Scientist: How does a nanobody grip a surface where acidic and basic side chains sit among aromatic rings? Covering the rings sheds water, but any charge buried alongside them needs a partner. Our target is a DUF3168 domain-containing protein from Burkholderiales, possibly just one domain of it.

Target: MTVEDSIFAALKTLVADRVYRDVAPQTVTALPRITFQQVGGAPVNFVDAATLPDKKNARFQVNVWAADRDSAAALSRSVEDTLRAYTALQTTVLDEPTAVFEQDTRLYGTRQDFSFWF

Starting nanobody: QVQLQESGGGLVQAGGSLRLSCAASGSTSGIIATDWDRQAPGKQRELVATIIGEGGTKYADSVKGRFTISRDNAKNTVYLQMNSLKPEDTAVYYCNAAVRLPGGIYSSYWGQGTQVTVSS

Modelled complex:
């Protein structure tokens, strides 16, 4: 089970399964929706290079998309609370949500980074 | 394709117990999470319990301490043990599987539902 699988499983009920890796398919018009992508992580390196780590770290950007600013902000708060409570991910919130507006789709969004151990 | 078959519903007196089963068949290797949801007449469907592939569980507040979700991987079956049942637990109970498809796409499959009726 991948970390992406866990992120999807955690967030799906917030948006009626409208959670997508990277981008939503072009045929998807329903809102609200969530996208997420890996943007890094803290690699684990032991002094003994032959020793493999038990856990891995990943940094993910989670984006919410909605028809208005208030809906996007409310969903962003729900995402943060949900990921904090999802014990399998061992979530650390890395920043406060950043407001974004997608010019091509005219959607209101937020983006926020999280660290997961898995 | 994944098919889900619920069973174990029925009529029970308040304070009683039931065990629901959700048997999965088809391409089950891609299942990453299984949920039990319920829908009472005139109400919205609500999440009852979740079990993920790593064994983590989550429960609705209204059922914590009374219901237990579990999985038997050898049988491809997820169970919901319902104890100390109350009339407000009366609903159709649905099983849902979240499945990872090729290309990193996710899909959900639903069972037909099983009726649970709790009499006072």
């Amino acid at each position: 089970m991948t970390v992406e699988d866990s992120i999807f499983a955690a967030l799906k009920t917030l948006v009626a399964d409208r959670v997508y890796r990277d981008v939503a398919p072009q045929t998807v018009t329903a809102l609200p929706r969530i996208t997420f992508q890996q943007v890094g992580g803290a690699p684990v390196n032991f002094v003994d290079a032959a020793t493999l780590p038990d856990k891995k770290n990943a940094r993910f950007q989670v984006n919410v998309w909605a028809a208005d600013r208030d809906s996007a902000a409310a969903l962003s708060r729900s995402v943060e609370d949900t990921l904090r409570a999802y014990t399998a991910l061992q979530t650390t919130v890395l920043d406060e949500p950043t407001a974004v507006f997608e010019q091509d789709t005219r959607l209101y969004g937020t983006r926020q980074d999280f660290s997961f151990w898995f | 394709q994944v098919q889900l078959q619920e069973s174990g519903g029925g009529l029970v007196q308040a304070g009683g117990s039931l065990r629901l089963s959700c048997a999965a068949s088809g391409s089950t290797s891609g299942i990453i999470a299984t949920d039990w949801d319920r829908q009472a007449p005139g109400k919205q469907r609500e999440l009852v319990a979740t079990i993920i592939g790593e064994g983590g569980t989550k429960y609705a507040d209204s059922v914590k301490g009374r219901f237990t979700i579990s999985r038997d991987n050898a049988k491809n079956t997820v169970y919901l043990q319902m104890n100390s049942l109350k009339p407000e637990d009366t609903a159709v109970y649905y099983c849902n599987a979240a499945v990872r498809l090729p290309g990193g796409i996710y899909s959900s499959y639903w069972g037909q539902g099983t009726q649970v009726t709790v009499s006072s």

Colleague: All the structures and binding effects we discuss are computed, not measured. Numbering is sequential along each chain, without an antibody scheme. Mutations are always in the binder, and each candidate is built on and compared with the running best.

Scientist: In CDR2, I52 rests against target M1. What does I52L do?

Colleague: Predicted affinity is about the same, so the starting design stays. L52 lies against target Y86 instead, apparently trading one hydrophobic contact for a comparable one.

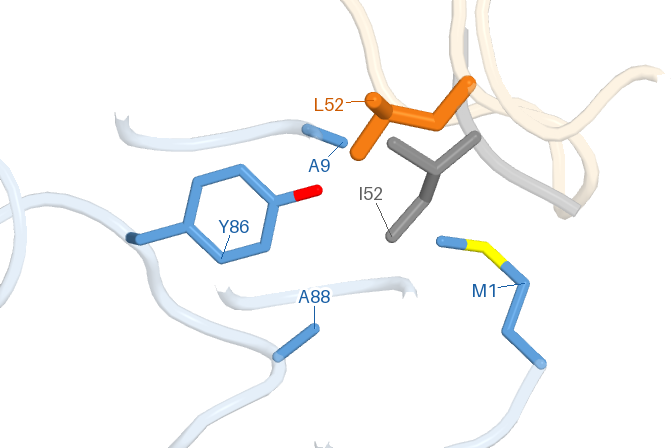
I52L near target M1, A9, Y86 and A88, with the old side chain gray, the new one orange and target residues blue. Throughout, dashed lines are the polar contacts of just the one model drawn; the text counts only contacts that most of the models share.

Scientist: What about I52Y/E54D/K58Q, all in CDR2? I52 and E54 touch target M1, while K58 has no steady partner.

Colleague: Predicted affinity increases, making this the running best. Y52 spans target M1, A9 and Y86. D54 keeps the M1 contact and hydrogen-bonds to target Y86, while Q58 grazes target A85 and Y86. Broader coverage may explain the gain, but no single mutation can take the credit.

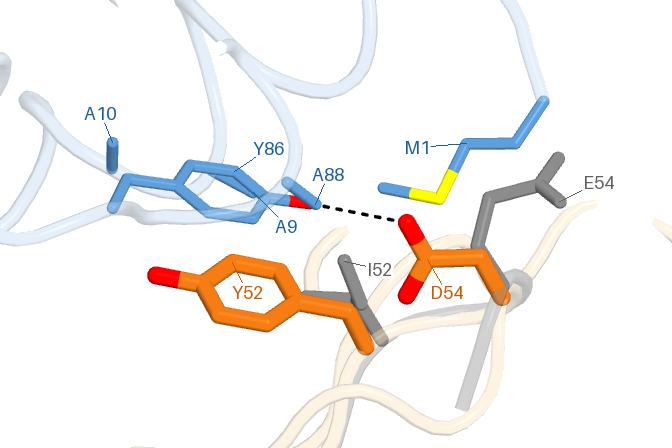
I52Y/E54D with target M1, A9 and Y86.

Scientist: And Y52I/G104R/Y106N? Y52 covers the patch you describe. In CDR3, G104 brushes target R21, and Y106 lies against target D5, F8 and R21, hydrogen-bonding to D5's side chain and backbone.

Colleague: Predicted affinity decreases sharply, and no reliable binding arrangement emerges. Asparagine lacks tyrosine's ring and reach, and R104 could repel target R21, though the effects are inseparable.

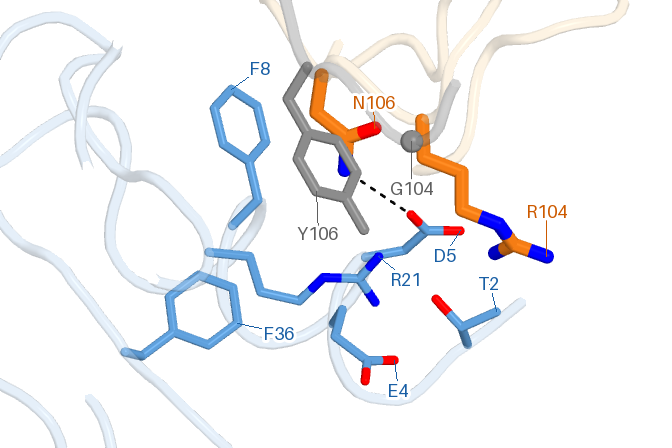
G104R/Y106N with target D5, F8 and R21.

Scientist: In CDR1, I32 sits against target D5 and A9. How does I32R fare?

Colleague: There is a large decrease in predicted affinity, and the binder cannot be placed with confidence. Although arginine could pair with target D5, this spot probably suits a compact hydrophobic side chain better than a long, charged one.

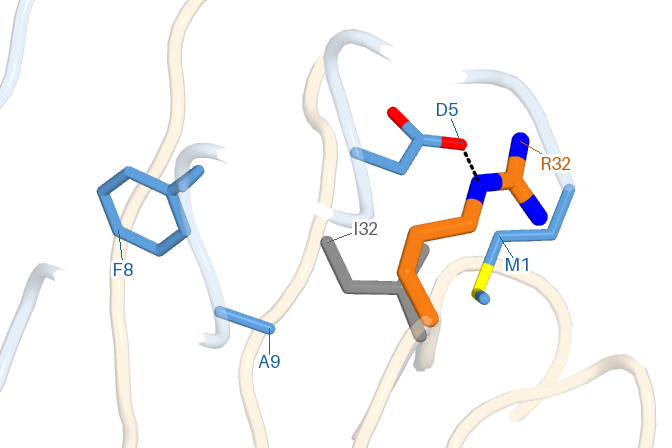
I32R beside target M1, D5, F8 and A9.

Scientist: Take D35S/N96V/G104A. D35 in CDR1 forms a salt bridge with target K12, N96 in CDR3 hydrogen-bonds to that lysine, and G104 skims target R21.

Colleague: Predicted affinity decreases. S35 hydrogen-bonds to K12, V96 hardly reaches it, and A104 still skims R21. Binder D37 gains a hydrogen bond to target T13 and binder Q58 settles against target Y86, but binder D54 loses its bond to Y86 and binder Y106 its packing against R21. Poorer compensation of the lysine's charge is a plausible cause.

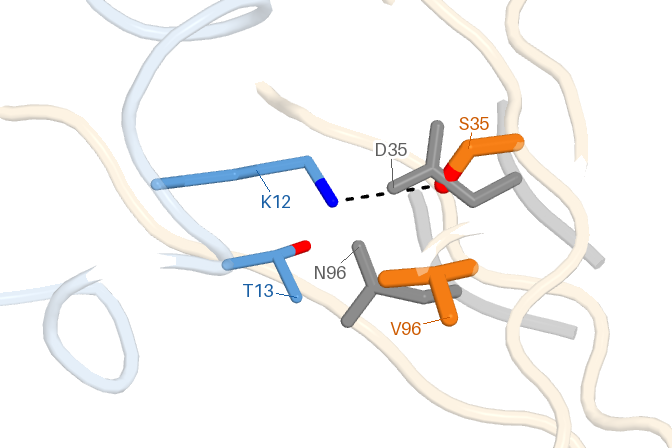
D35S/N96V with target K12 and T13.

Scientist: What happens with G53F/Y106D? G53 in CDR2 just reaches target M1, and Y106 contacts target D5, F8 and R21.

Colleague: Predicted affinity decreases steeply, leaving no trustworthy pose. D106 would replace a ring with negative charge beside target D5, and F53 might crowd its own loop.

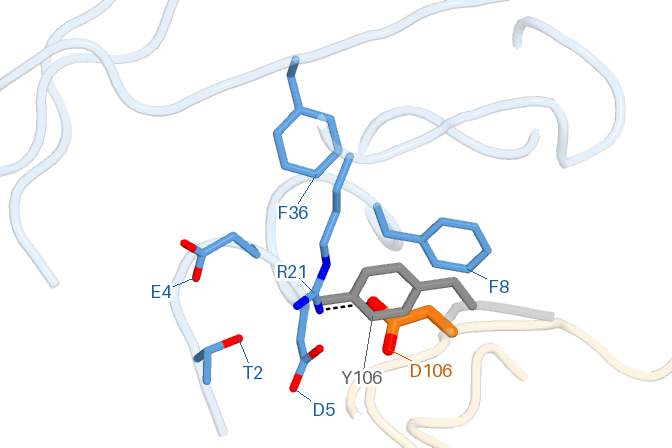
Y106D near target E4, D5, F8 and R21.

Scientist: Y106E/S108M changes that same tyrosine along with S108, a CDR3 residue hydrogen-bonded to target D17.

Colleague: This candidate shows a large decrease in predicted affinity, with no dependable complex to inspect. Glutamate may repel target D5, and methionine lacks serine's hydroxyl for target D17.

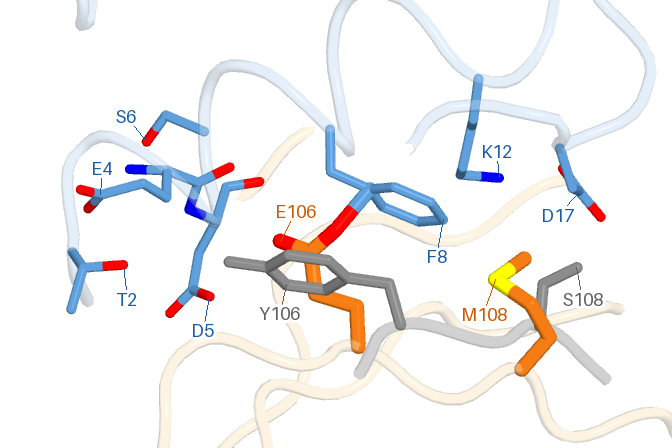
Y106E/S108M with target D5, F8, K12 and D17.

Scientist: How about G104L/Y106F? G104 is at the edge of target R21, and Y106 both packs and hydrogen-bonds at target D5.

Colleague: Predicted affinity decreases greatly, and the binder's placement becomes uncertain. Phenylalanine keeps the ring but drops the hydroxyl, hinting that the hydrogen bonds matter. Leucine could also distort a loop that relies on glycine's flexibility.

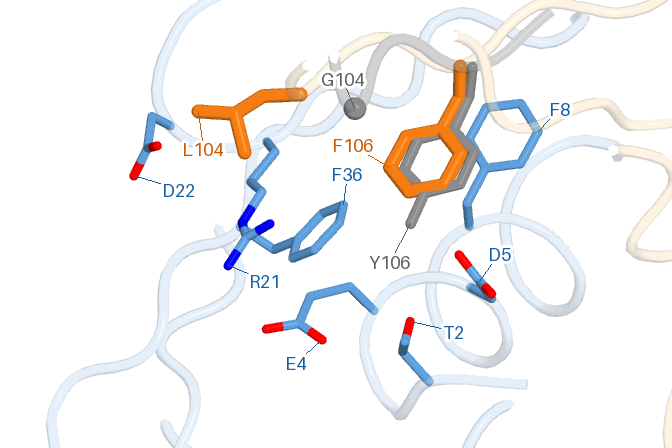
G104L/Y106F beside target D5, F8 and R21.

Scientist: R100 in CDR3 starts out hydrogen-bonded to target T2 and salt-bridged to target D5, yet near the positive target R21. What does R100W do?

Colleague: It brings a sharp decrease in predicted affinity, without a convincing pose. Losing the salt bridge, or fitting in a bulky ring, probably costs more than any relief from repulsion.

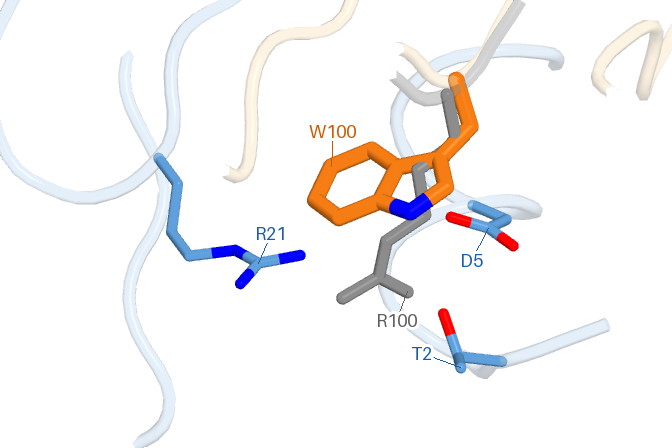
R100W with target T2, D5 and R21.

Scientist: Consider D54N/I105Y. D54 touches target M1 and hydrogen-bonds to target Y86, while I105 in CDR3 makes no lasting contact.

Colleague: Predicted affinity increases, and this becomes the running best. N54 has no steady partner, but Y105 rests on target P25. Binder Y52 exchanges target A9 for A88, and the backbone of binder S108 gains a hydrogen bond to target D17. Aromatic rings pack well against proline, so Y105 may help, though removing the charge at binder position 54 could also contribute.

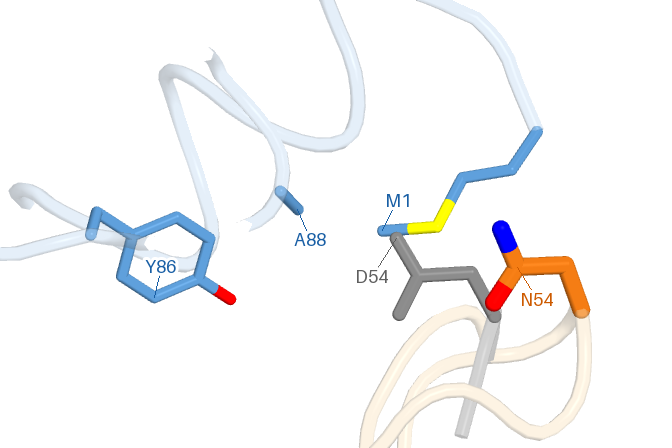
D54N near target M1, Y86 and A88.

Scientist: Binder Q58 now hydrogen-bonds to the backbone of target A85 and T87. What about Q58F?

Colleague: Predicted affinity decreases substantially. F58 finds no stable contact, binder Y52 shifts from target A88 back to A9, and binder S108 loses its backbone bond to target D17. Exposed backbone likely needs a polar partner, which phenylalanine cannot supply.

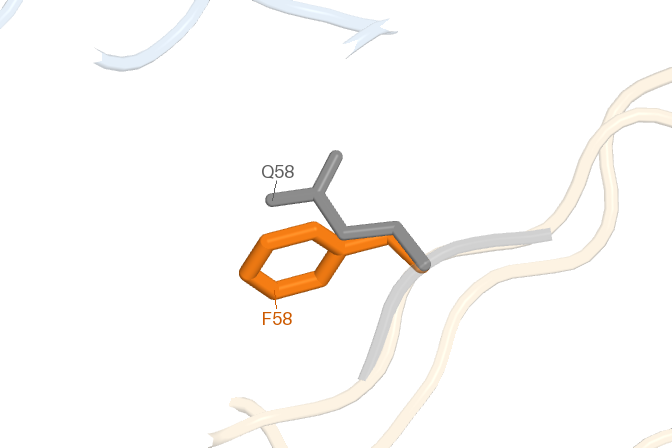
Q58F with the old binder laid onto the new pose and no target residue close enough to draw.

Scientist: And Y106F/S107N? Y106 retains its contacts with target D5, F8 and R21, while neighboring S107 lightly touches target F8 and D17.

Colleague: The decrease in predicted affinity is large, and no clear pose remains. Suspicion again falls on tyrosine's missing hydroxyl, although S107N may share responsibility.

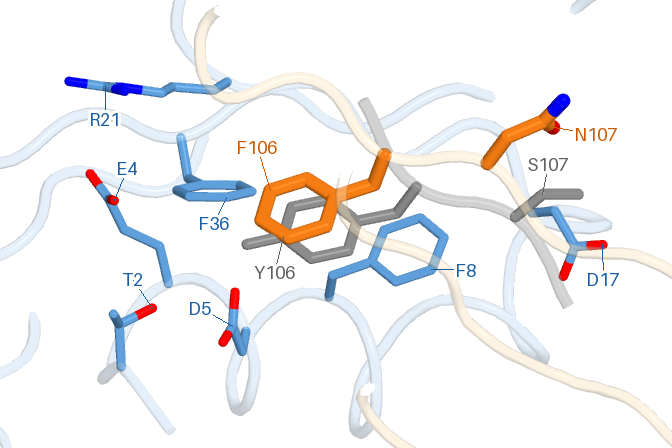
Y106F/S107N with target D5, F8, D17 and R21.

Scientist: I32Y/R100H alters the binder around target D5, which I32 leans against and R100 holds in a salt bridge.

Colleague: Predicted affinity decreases markedly, and the complex is too uncertain to read. Histidine is shorter than arginine and mostly neutral, so it probably cannot preserve the bridge. Tyrosine may also be too bulky at position 32.

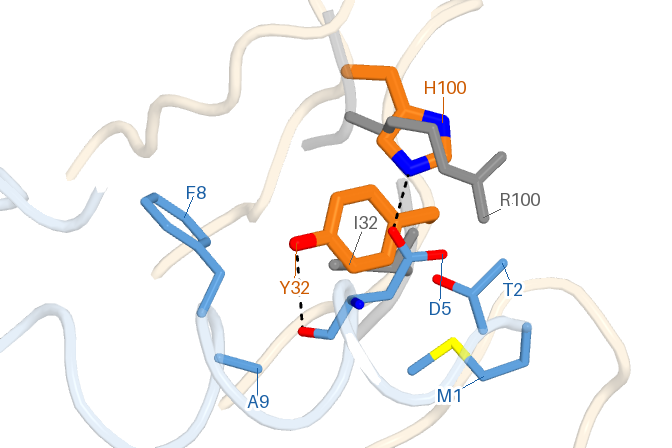
I32Y/R100H near target T2, D5, F8 and A9.

Scientist: What of Y52F/G104S/S108D? Y52 contacts target M1, Y86 and A88, G104 grazes target R21, and S108 bonds to target D17 through backbone and side chain.

Colleague: Predicted affinity decreases heavily, with no credible placement. Repulsion between D108 and target D17 is one explanation, but the other mutations cannot be cleared.

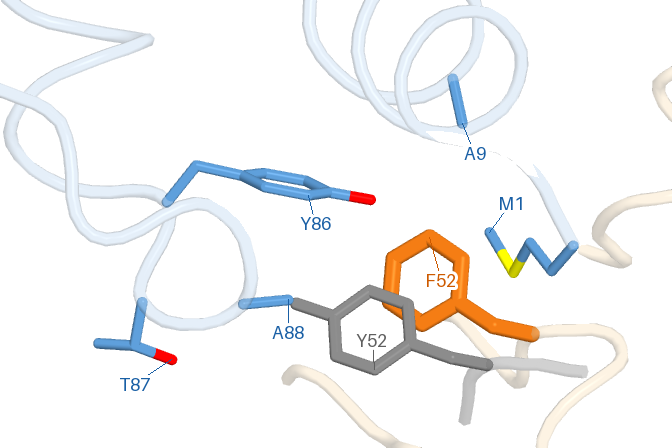
Y52F beside target M1, Y86 and A88.

Scientist: Y52L alone replaces that ring against target M1, Y86 and A88. What follows?

Colleague: An increase in predicted affinity makes it the running best. L52 keeps only target M1, and binder Q58 loses its bond to the backbone of target A85. The contacts don't explain the gain, but the ring appears dispensable in this background.

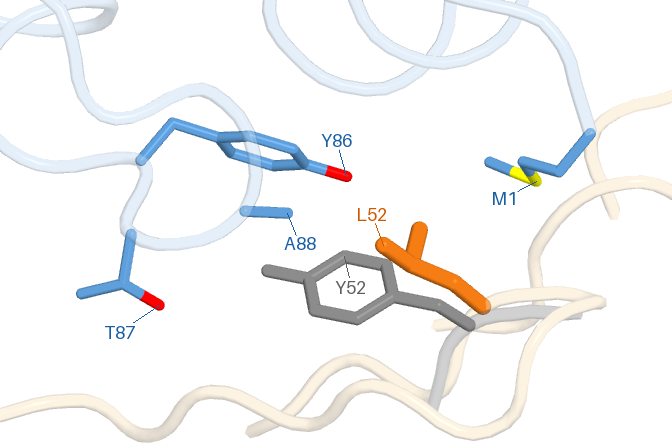
Y52L with target M1, Y86, T87 and A88.

Scientist: How does T57S/A98P/Y106Q fare? T57 in CDR2 brushes target T87, A98 in CDR3 nestles against target F8 and K12, and Y106 meets target D5, F8 and R21.

Colleague: Predicted affinity decreases sharply, and the binding geometry is unresolved. Proline may strain the CDR3 backbone, while glutamine can hydrogen-bond but cannot reproduce aromatic packing.

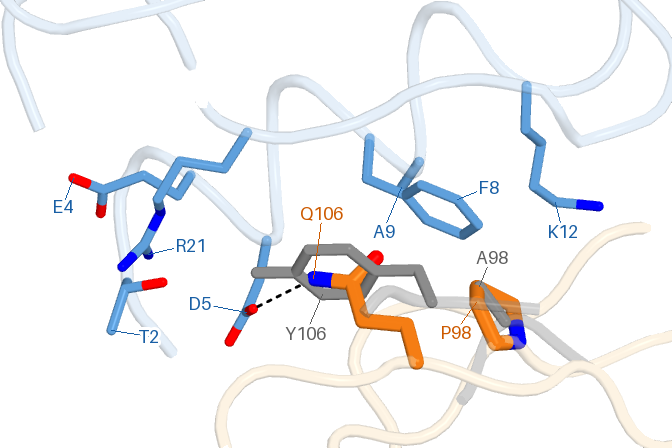
A98P/Y106Q near target D5, F8, K12 and R21.

Scientist: Which design is best overall?

Colleague: The one carrying I52L/E54N/K58Q/I105Y. Its predicted affinity is far above the start's, and its interface is modelled with confidence.

Final nanobody: QVQLQESGGGLVQAGGSLRLSCAASGSTSGIIATDWDRQAPGKQRELVATILGNGGTQYADSVKGRFTISRDNAKNTVYLQMNSLKPEDTAVYYCNAAVRLPGGYYSSYWGQGTQVTVSS

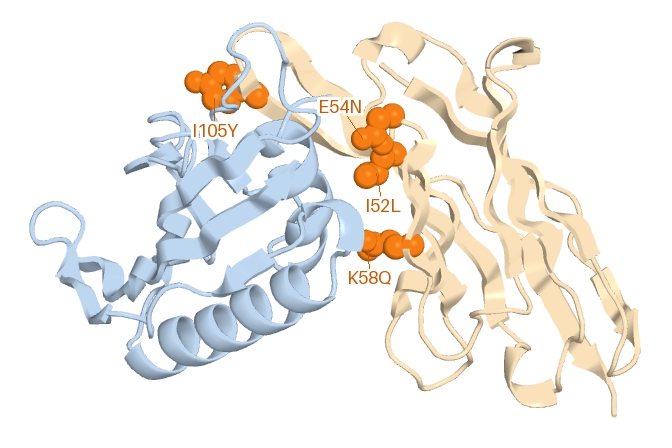
The whole final complex, with the target pale blue, the binder pale orange and side chains that differ from the start as orange spheres.

Scientist: So what does this target want from a binder?

Colleague: The predictions favor surrounding target D5 with a compact hydrophobe at binder position 32, a positive arginine at 100 and a tyrosine at 106, whose ring also meets target F8 and R21. Every candidate replacing that tyrosine fares far worse, though each carries other mutations too.

They also favor polar partners for the other charges: binder D35 and N96 for target K12, and binder S108 for target D17. The small binder A98 fits against target F8 and K12. Binder Q58 supplies an amide that hydrogen-bonds to target T87 while lying against target Y86. Binder L52 and N54 cover target M1 in the final model, and binder Y105 offers a ring to target P25.

Single mutations argue against arginine at binder position 32, phenylalanine at 58 and tryptophan at 100. More tentatively, since the evidence comes from combined mutations, the predictions favor keeping binder G104, preserving the partners of target K12, and avoiding acidic side chains opposite target D5 or D17.